# Swapping side chains on a nanobody against a clostridial pyruvate kinase

The target was pyruvate kinase from an unclassified Clostridium, possibly just one domain of it: MNNEIKEYTIDRFEGDFAVCEDRDTGEMVDFKRDDLPQNAREGSILKYSNGKFEIDSKQEQEVSERIKQKMDNLWNN

The starting binder was this nanobody: EVQLQASGGGLVQAGGSLRLSCAASGRTDDLKAMAWFRQAPGKEREFVTAILLSVDIPSYTDSVKGRFTISRDNAKNTVYLEMNSLKPEDTAVYYCATQVKKTKISLYREEYYDYWGQGTQVTVSS

Here is the predicted structure of the unmutated complex.
Amino acid sequence: MNNEIKEYTIDRFEGDFAVCEDRDTGEMVDFKRDDLPQNAREGSILKYSNGKFEIDSKQEQEVSERIKQKMDNLWNN
Amino acid sequence: EVQLQASGGGLVQAGGSLRLSCAASGRTDDLKAMAWFRQAPGKEREFVTAILLSVDIPSYTDSVKGRFTISRDNAKNTVYLEMNSLKPEDTAVYYCATQVKKTKISLYREEYYDYWGQGTQVTVSS
């Protein structure tokens, strides 16, 4: 199944570049900040498809919702 | 060691097209990126485009976006640069370069490129 989309995590910004980690190999790769979505920030997960980078927010949103629910349960119980 | 052979340069009228090739030979198992840089007379060598070989992600300097396309032939260890809508400002010696396996890759910075071809002249007349 060739549905894998390569993902990178933004480790940090250095000037005009984002230093990113390949999530499969751990290799660090510089990408140009202007080529990234404007809402990209440190910790963002990038995916490359159809000739552009996009933020992979589905995984971040799912994790955030689970953490929020767990914190809400802790504070309300 | 890696050897790079750049070819395909020539003289072309403004608005025309050329296709450059960069063939890699030698120990090509660990190539991570291939790029084109160019140097016009009296100017510093500048980044034009690169491709991240593991996933074929390209990057382009702003002045060539939409006009140039980088691609590769995985079976031949060859990278191509299709240059369309050429302008006199594109006149330069075009160099291909490659990065070998390392812990950090930069597509844009020439000091990260380990092996370089001899260059091929592109001349665009008005």

Residues are numbered sequentially along each chain, without an antibody numbering scheme. All structures and judgments of binding here are predictions, untested by experiment.

The site lay mostly on the target's strands. The binder's CDR3 ran alongside target residues M28 to D30, hydrogen-bonding backbone to backbone, while CDR2 rested on the target's K6, F31, Y48 and F53. Salt bridges reached the target's E27, D30, K32 and D35.

Every swap below was in the binder, and each mutant was compared with the parent, meaning the best design up to that point.

## 1. L52F

In CDR2, L52 packed against the target's F31. The modelled interaction became far weaker, leaving no reliable pose. A rigid phenyl ring was probably too bulky for the space leucine filled.

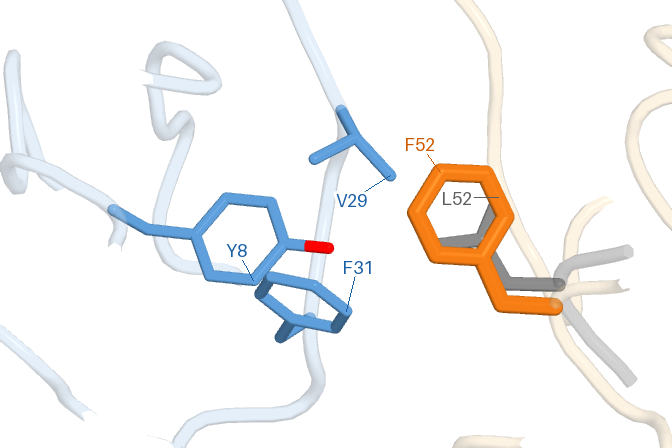
L52F near target Y8, V29 and F31, with the old side chain gray, the new one orange and target residues blue. In every panel, a dashed line is a polar contact in that particular model; the text goes by what most predictions agree on, which may be fewer bonds.

## 2. I57L, S59K and Y108R

CDR2's I57 lay against the target's F31, Y48 and F53, and S59 grazed target D35. CDR3's Y108 covered target F17 and D30. This mutant was much weaker in the model and had no dependable placement. Disturbed aromatic packing was a plausible cause, though no single swap could be blamed.

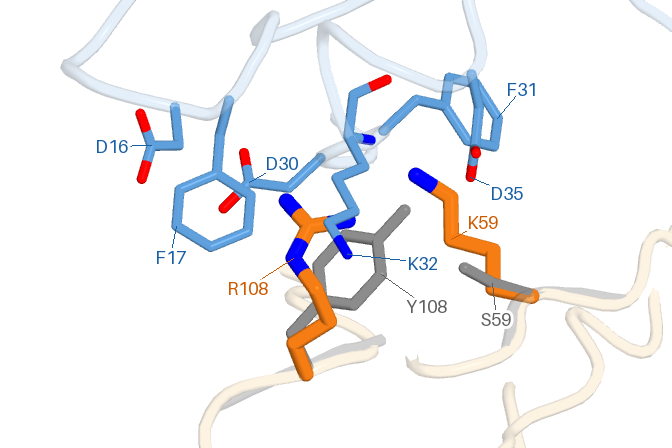
Y108R and S59K overlaid on the parent's pose, near target F17, D30, K32 and D35.

## 3. V55G

V55, in CDR2, leaned on the target's K6. With glycine there, the modelled interaction grew stronger, and the mutant became the parent. G55 only brushed target K6 and Y48, but the binder's S54 gained a hydrogen bond to that lysine. Glycine's small size and flexibility may have let the loop settle.

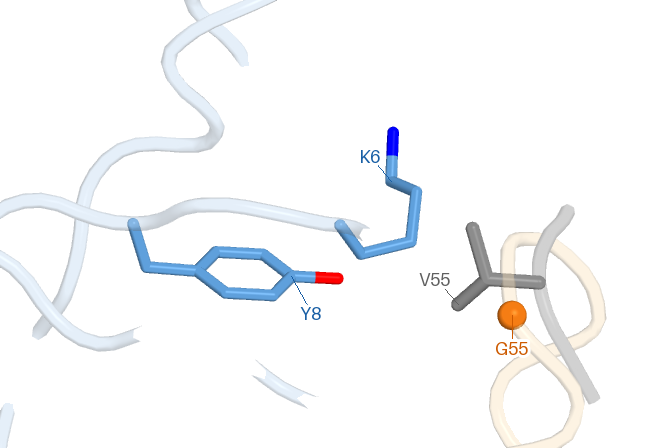
V55G beside target K6 and Y8.

## 4. S106T and Y108Q

In CDR3, S106 now only skimmed the target's D30, while Y108 packed on target F17 and D30. Predicted binding held about level, so the parent stayed. T106 hydrogen-bonded to D30, and Q108 kept only the F17 packing. A gain may have offset a loss.

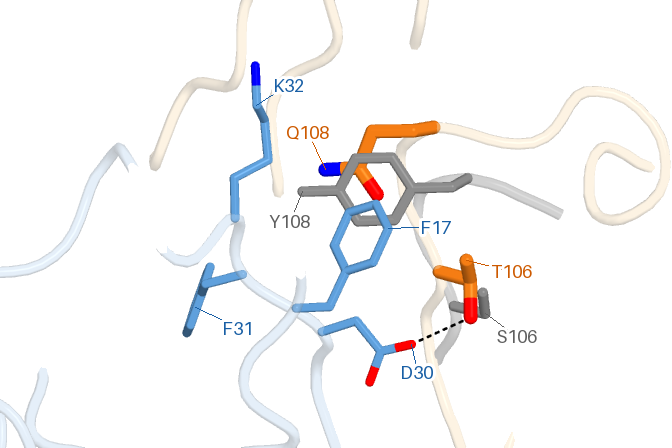
Y108Q and S106T with target F17, D30, F31 and K32.

## 5. K32N and I105M

The binder's K32, in CDR1, formed a salt bridge with target E27. CDR3's I105 bonded to the backbone of target M28 and packed on V29. The modelled interaction weakened sharply, and no trustworthy pose emerged. Isoleucine's branched side chain favors extended strands, so methionine may have loosened the pairing, although the swaps were not separated.

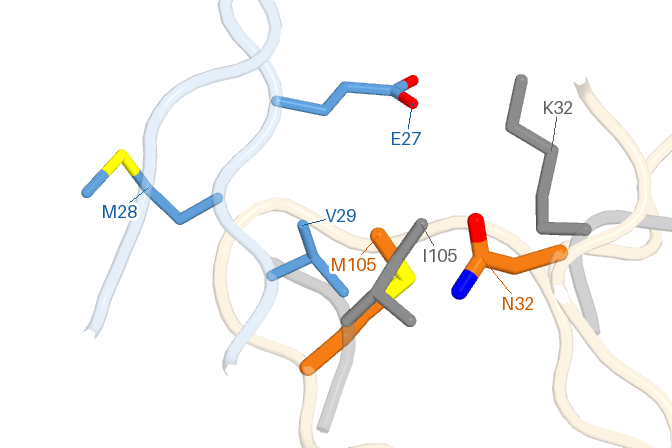
I105M and K32N near target E27, M28 and V29.

## 6. I57M

I57 nestled among the target's Y8, F31, Y48 and F53. This swap alone made the modelled interaction far weaker, with no convincing pose. Methionine is also hydrophobic, so the aromatic cluster probably needed isoleucine's compact shape as well.

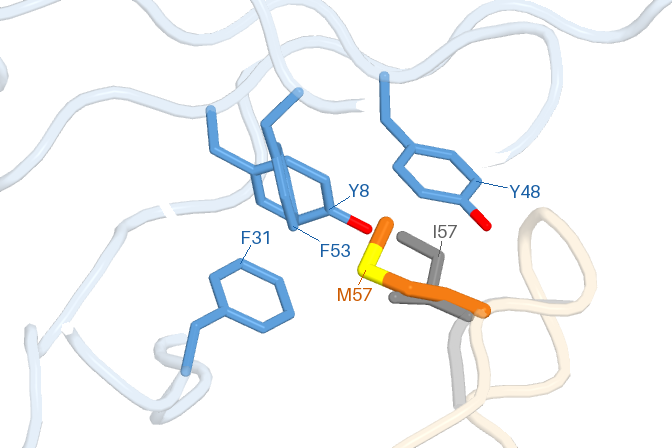
I57M among target Y8, F31, Y48 and F53.

## 7. I57E and K104I

I57 occupied that same cluster, and CDR3's K104 rested on target M28. Predicted binding fell steeply, and the pose became uncertain. Burying a carboxylate among aromatic rings is costly, making I57E the likelier cause, though K104I was not tested alone.

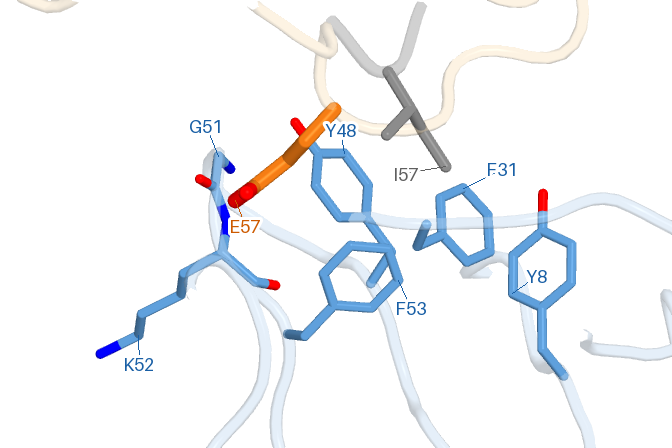
I57E superimposed on the parent's pose, near target Y8, F31, Y48 and F53.

## 8. T103V, K104T and R109Q

Within CDR3, T103 bonded to the backbone of target M28, K104 packed on that residue, and R109 grazed target E14. The modelled interaction hardly changed, and the parent was kept. V103 preserved the backbone bond, which needs no particular side chain. T104 only brushed M28, Q109 had no lasting contact, and the binder's Y108 gained packing on target F31.

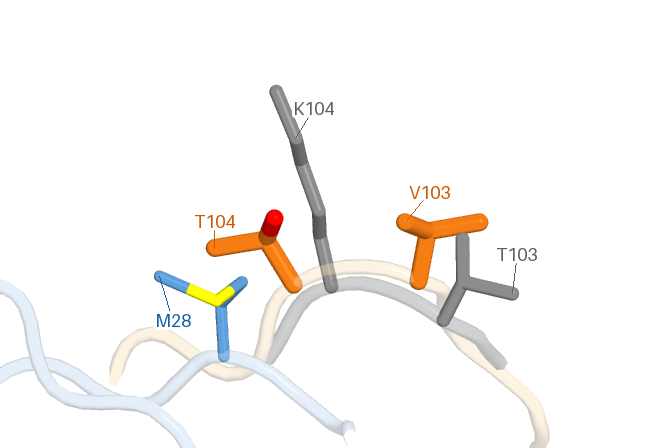
T103V and K104T beside target M28.

## 9. L52K, S54G and G55S

In CDR2, L52 packed on target V29 and F31, S54 hydrogen-bonded to target K6, and G55 lightly touched K6 and Y48. The mutant was far weaker in the model, without a credible pose. It put charge on a hydrophobic patch, removed a bonding hydroxyl and gave up the flexibility at 55, any of which might have mattered.

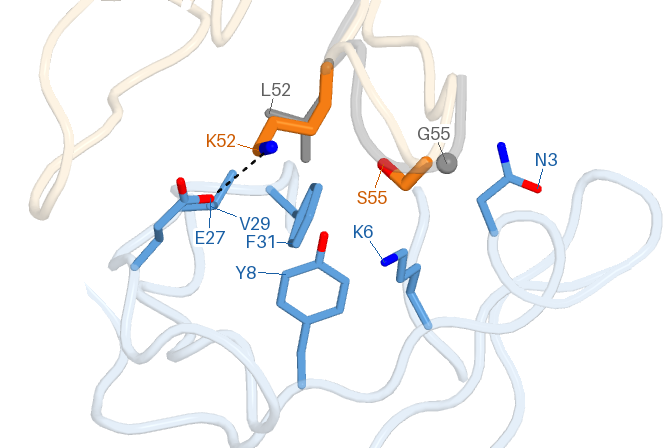
L52K and G55S near target K6, Y8, V29 and F31.

## 10. K104Y

K104 lay against the target's M28. Tyrosine strengthened the modelled interaction and was carried forward. Y104 packed on target V19, M28 and D30 and hydrogen-bonded to D30. Its broad ring probably covered the strand surface better than lysine's thin chain.

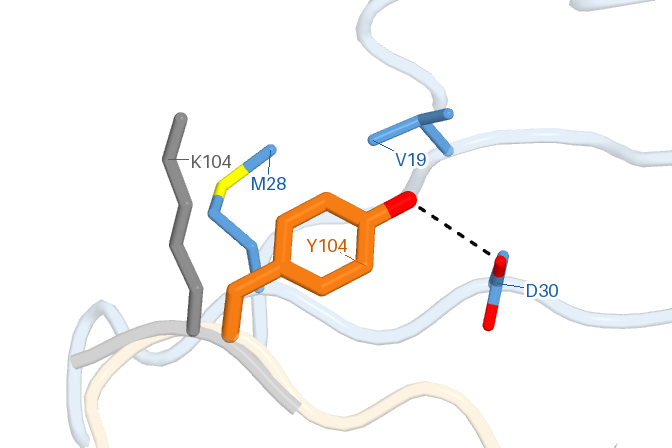
K104Y with target V19, M28 and D30.

## 11. K32A, D56N and S106A

The binder's K32 bridged to target E27, CDR2's D56 grazed target N2 and Y48, and S106 skimmed target D30. The modelled interaction came out stronger, and the new parent kept all three swaps. A32 had no steady contact, N56 and A106 touched the target only lightly, and the binder's Y104 gained packing on target V29. The salt bridge was apparently dispensable, but these contacts did not clearly explain the gain.

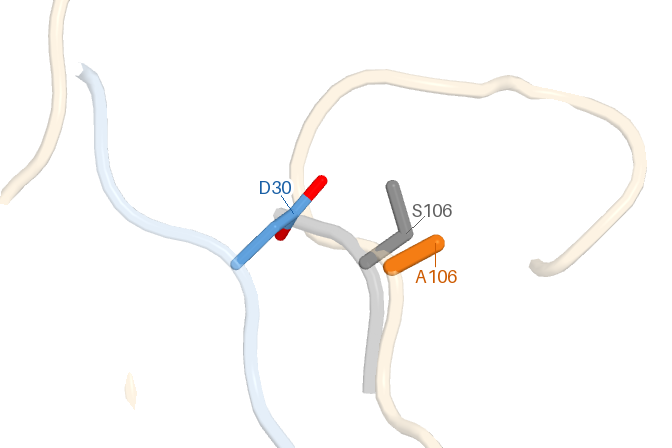
S106A beside target D30.

## 12. N56H

N56 made only glancing contact with the target's Y48. Histidine left predicted binding much the same and was not adopted. H56 brushed target N2 and Y48, suggesting a position at the rim.

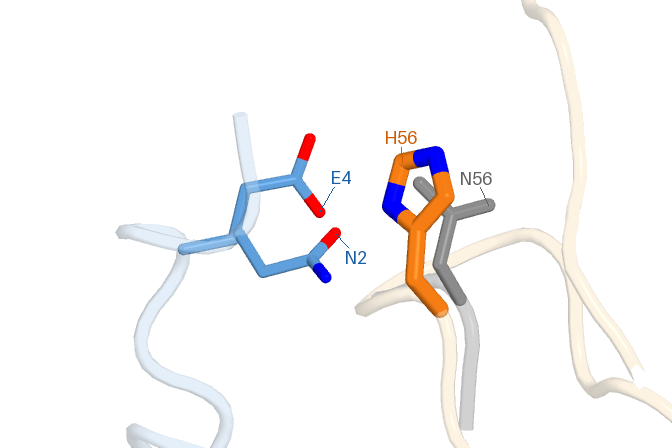
N56H near target N2 and E4.

## 13. L31I, K102R and A106T

CDR1's L31 had no steady contact, while CDR3's K102 and A106 grazed target E27 and D30, respectively. The modelled interaction weakened, so the parent stood. I31 and R102 behaved like their predecessors. T106 hydrogen-bonded to target D30, and Y108 to the backbone of target K32. However, the binder's Y104 and L107 lost their packing on target V29, and L107 lost its backbone bond to D30. Those losses seemingly outweighed the new bonds.

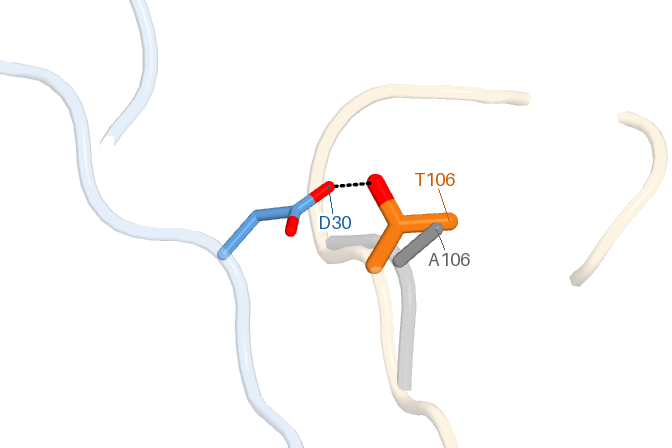
A106T next to target D30.

## 14. P58E

P58, in CDR2, lightly touched the target's Y48. Modelled strength stayed about even, and proline was retained. E58 made a backbone hydrogen bond to Y48, the binder's S59 bonded to target D35, and its Y60 and Y108 bonded to target K32. Meanwhile, Y104 lost its packing on target V19. Exposed hydrogen bonds compete with water, which may explain the small return.

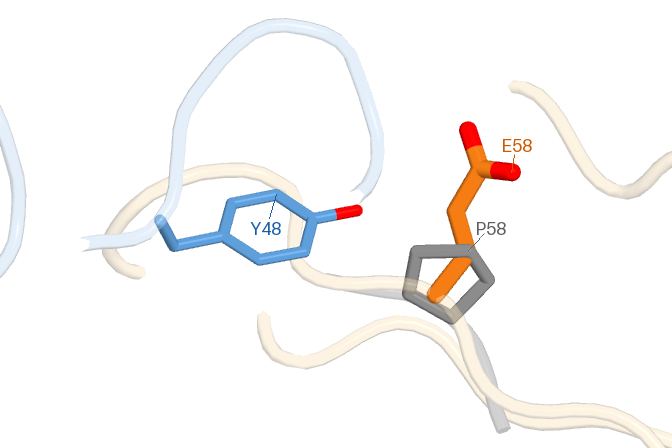
P58E beside target Y48.

## 15. G55Y, K101N and Y108D

G55 brushed target K6 and Y48, CDR3's K101 grazed target E27, and Y108 packed on target F17, D30 and K32. The modelled interaction was much weaker, with no well-defined pose. Tyrosine may have crowded CDR2, or aspartate may have repelled the target's D30.

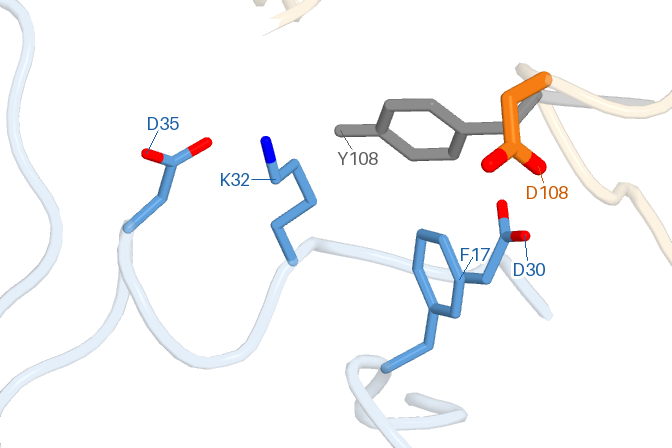
Y108D placed on the parent's pose, near target F17, D30, K32 and D35.

## 16. A106M and Y108F

A106 skimmed the target's D30, and Y108 lay on target F17, D30 and K32. Together, the swaps made the modelled interaction stronger, and both were kept. M106 packed on D30, while F108 added target F31 to the ring's contacts. The binder's Y104 lost packing on target V19 and V29, and I105 lost a backbone bond to D30. The added nonpolar packing probably outweighed these losses, though neither swap was isolated.

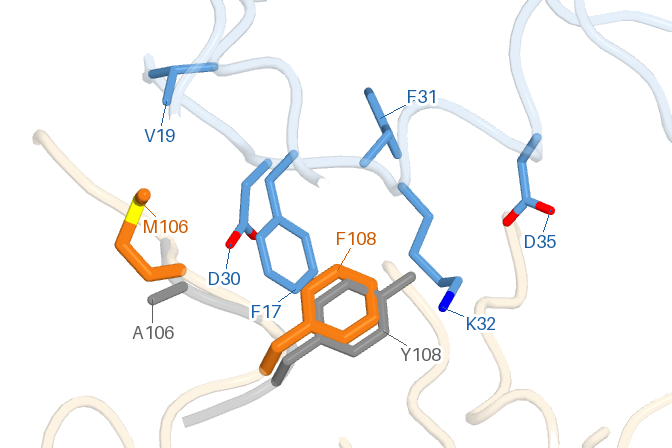
Y108F and A106M with target F17, D30, F31 and K32.

## What this target wants from a binder

The last mutant was the best overall, carrying K32A, V55G, D56N, K104Y, S106M and Y108F. Its interface was confidently modelled and predicted to be far stronger than the starting one.

Its sequence was: EVQLQASGGGLVQAGGSLRLSCAASGRTDDLAAMAWFRQAPGKEREFVTAILLSGNIPSYTDSVKGRFTISRDNAKNTVYLEMNSLKPEDTAVYYCATQVKKTYIMLFREEYYDYWGQGTQVTVSS

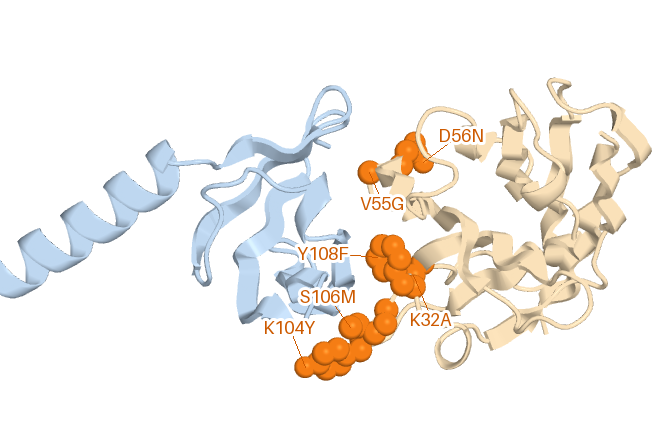
The final complex, with the target pale blue, the binder pale orange and side chains that differ from the start as orange spheres.

In CDR2, the predictions favored leucine at 52 against target V29 and F31, and isoleucine at 57 against target Y8, Y48 and F53. Glycine suited 55, with the binder's S54 bonding to target K6.

In CDR3, they favored backbone pairing of binder positions 103 and 105 with target M28, and of 107 with target D30, with I105 and L107 packing on target V29. Tyrosine suited 104, and the combination of M106 and F108 covered target D30 and F17. Framework residues D62 and K65 kept salt bridges to target K32 and D35 but were never varied.

The predictions argued against reshaping the side chains at 52 or 57, even with other hydrophobic residues. Charge at 52, 57 or 108 was also suspect, though tried only alongside other swaps. Extra hydrogen bonds brought no predicted gain when packing was lost with them.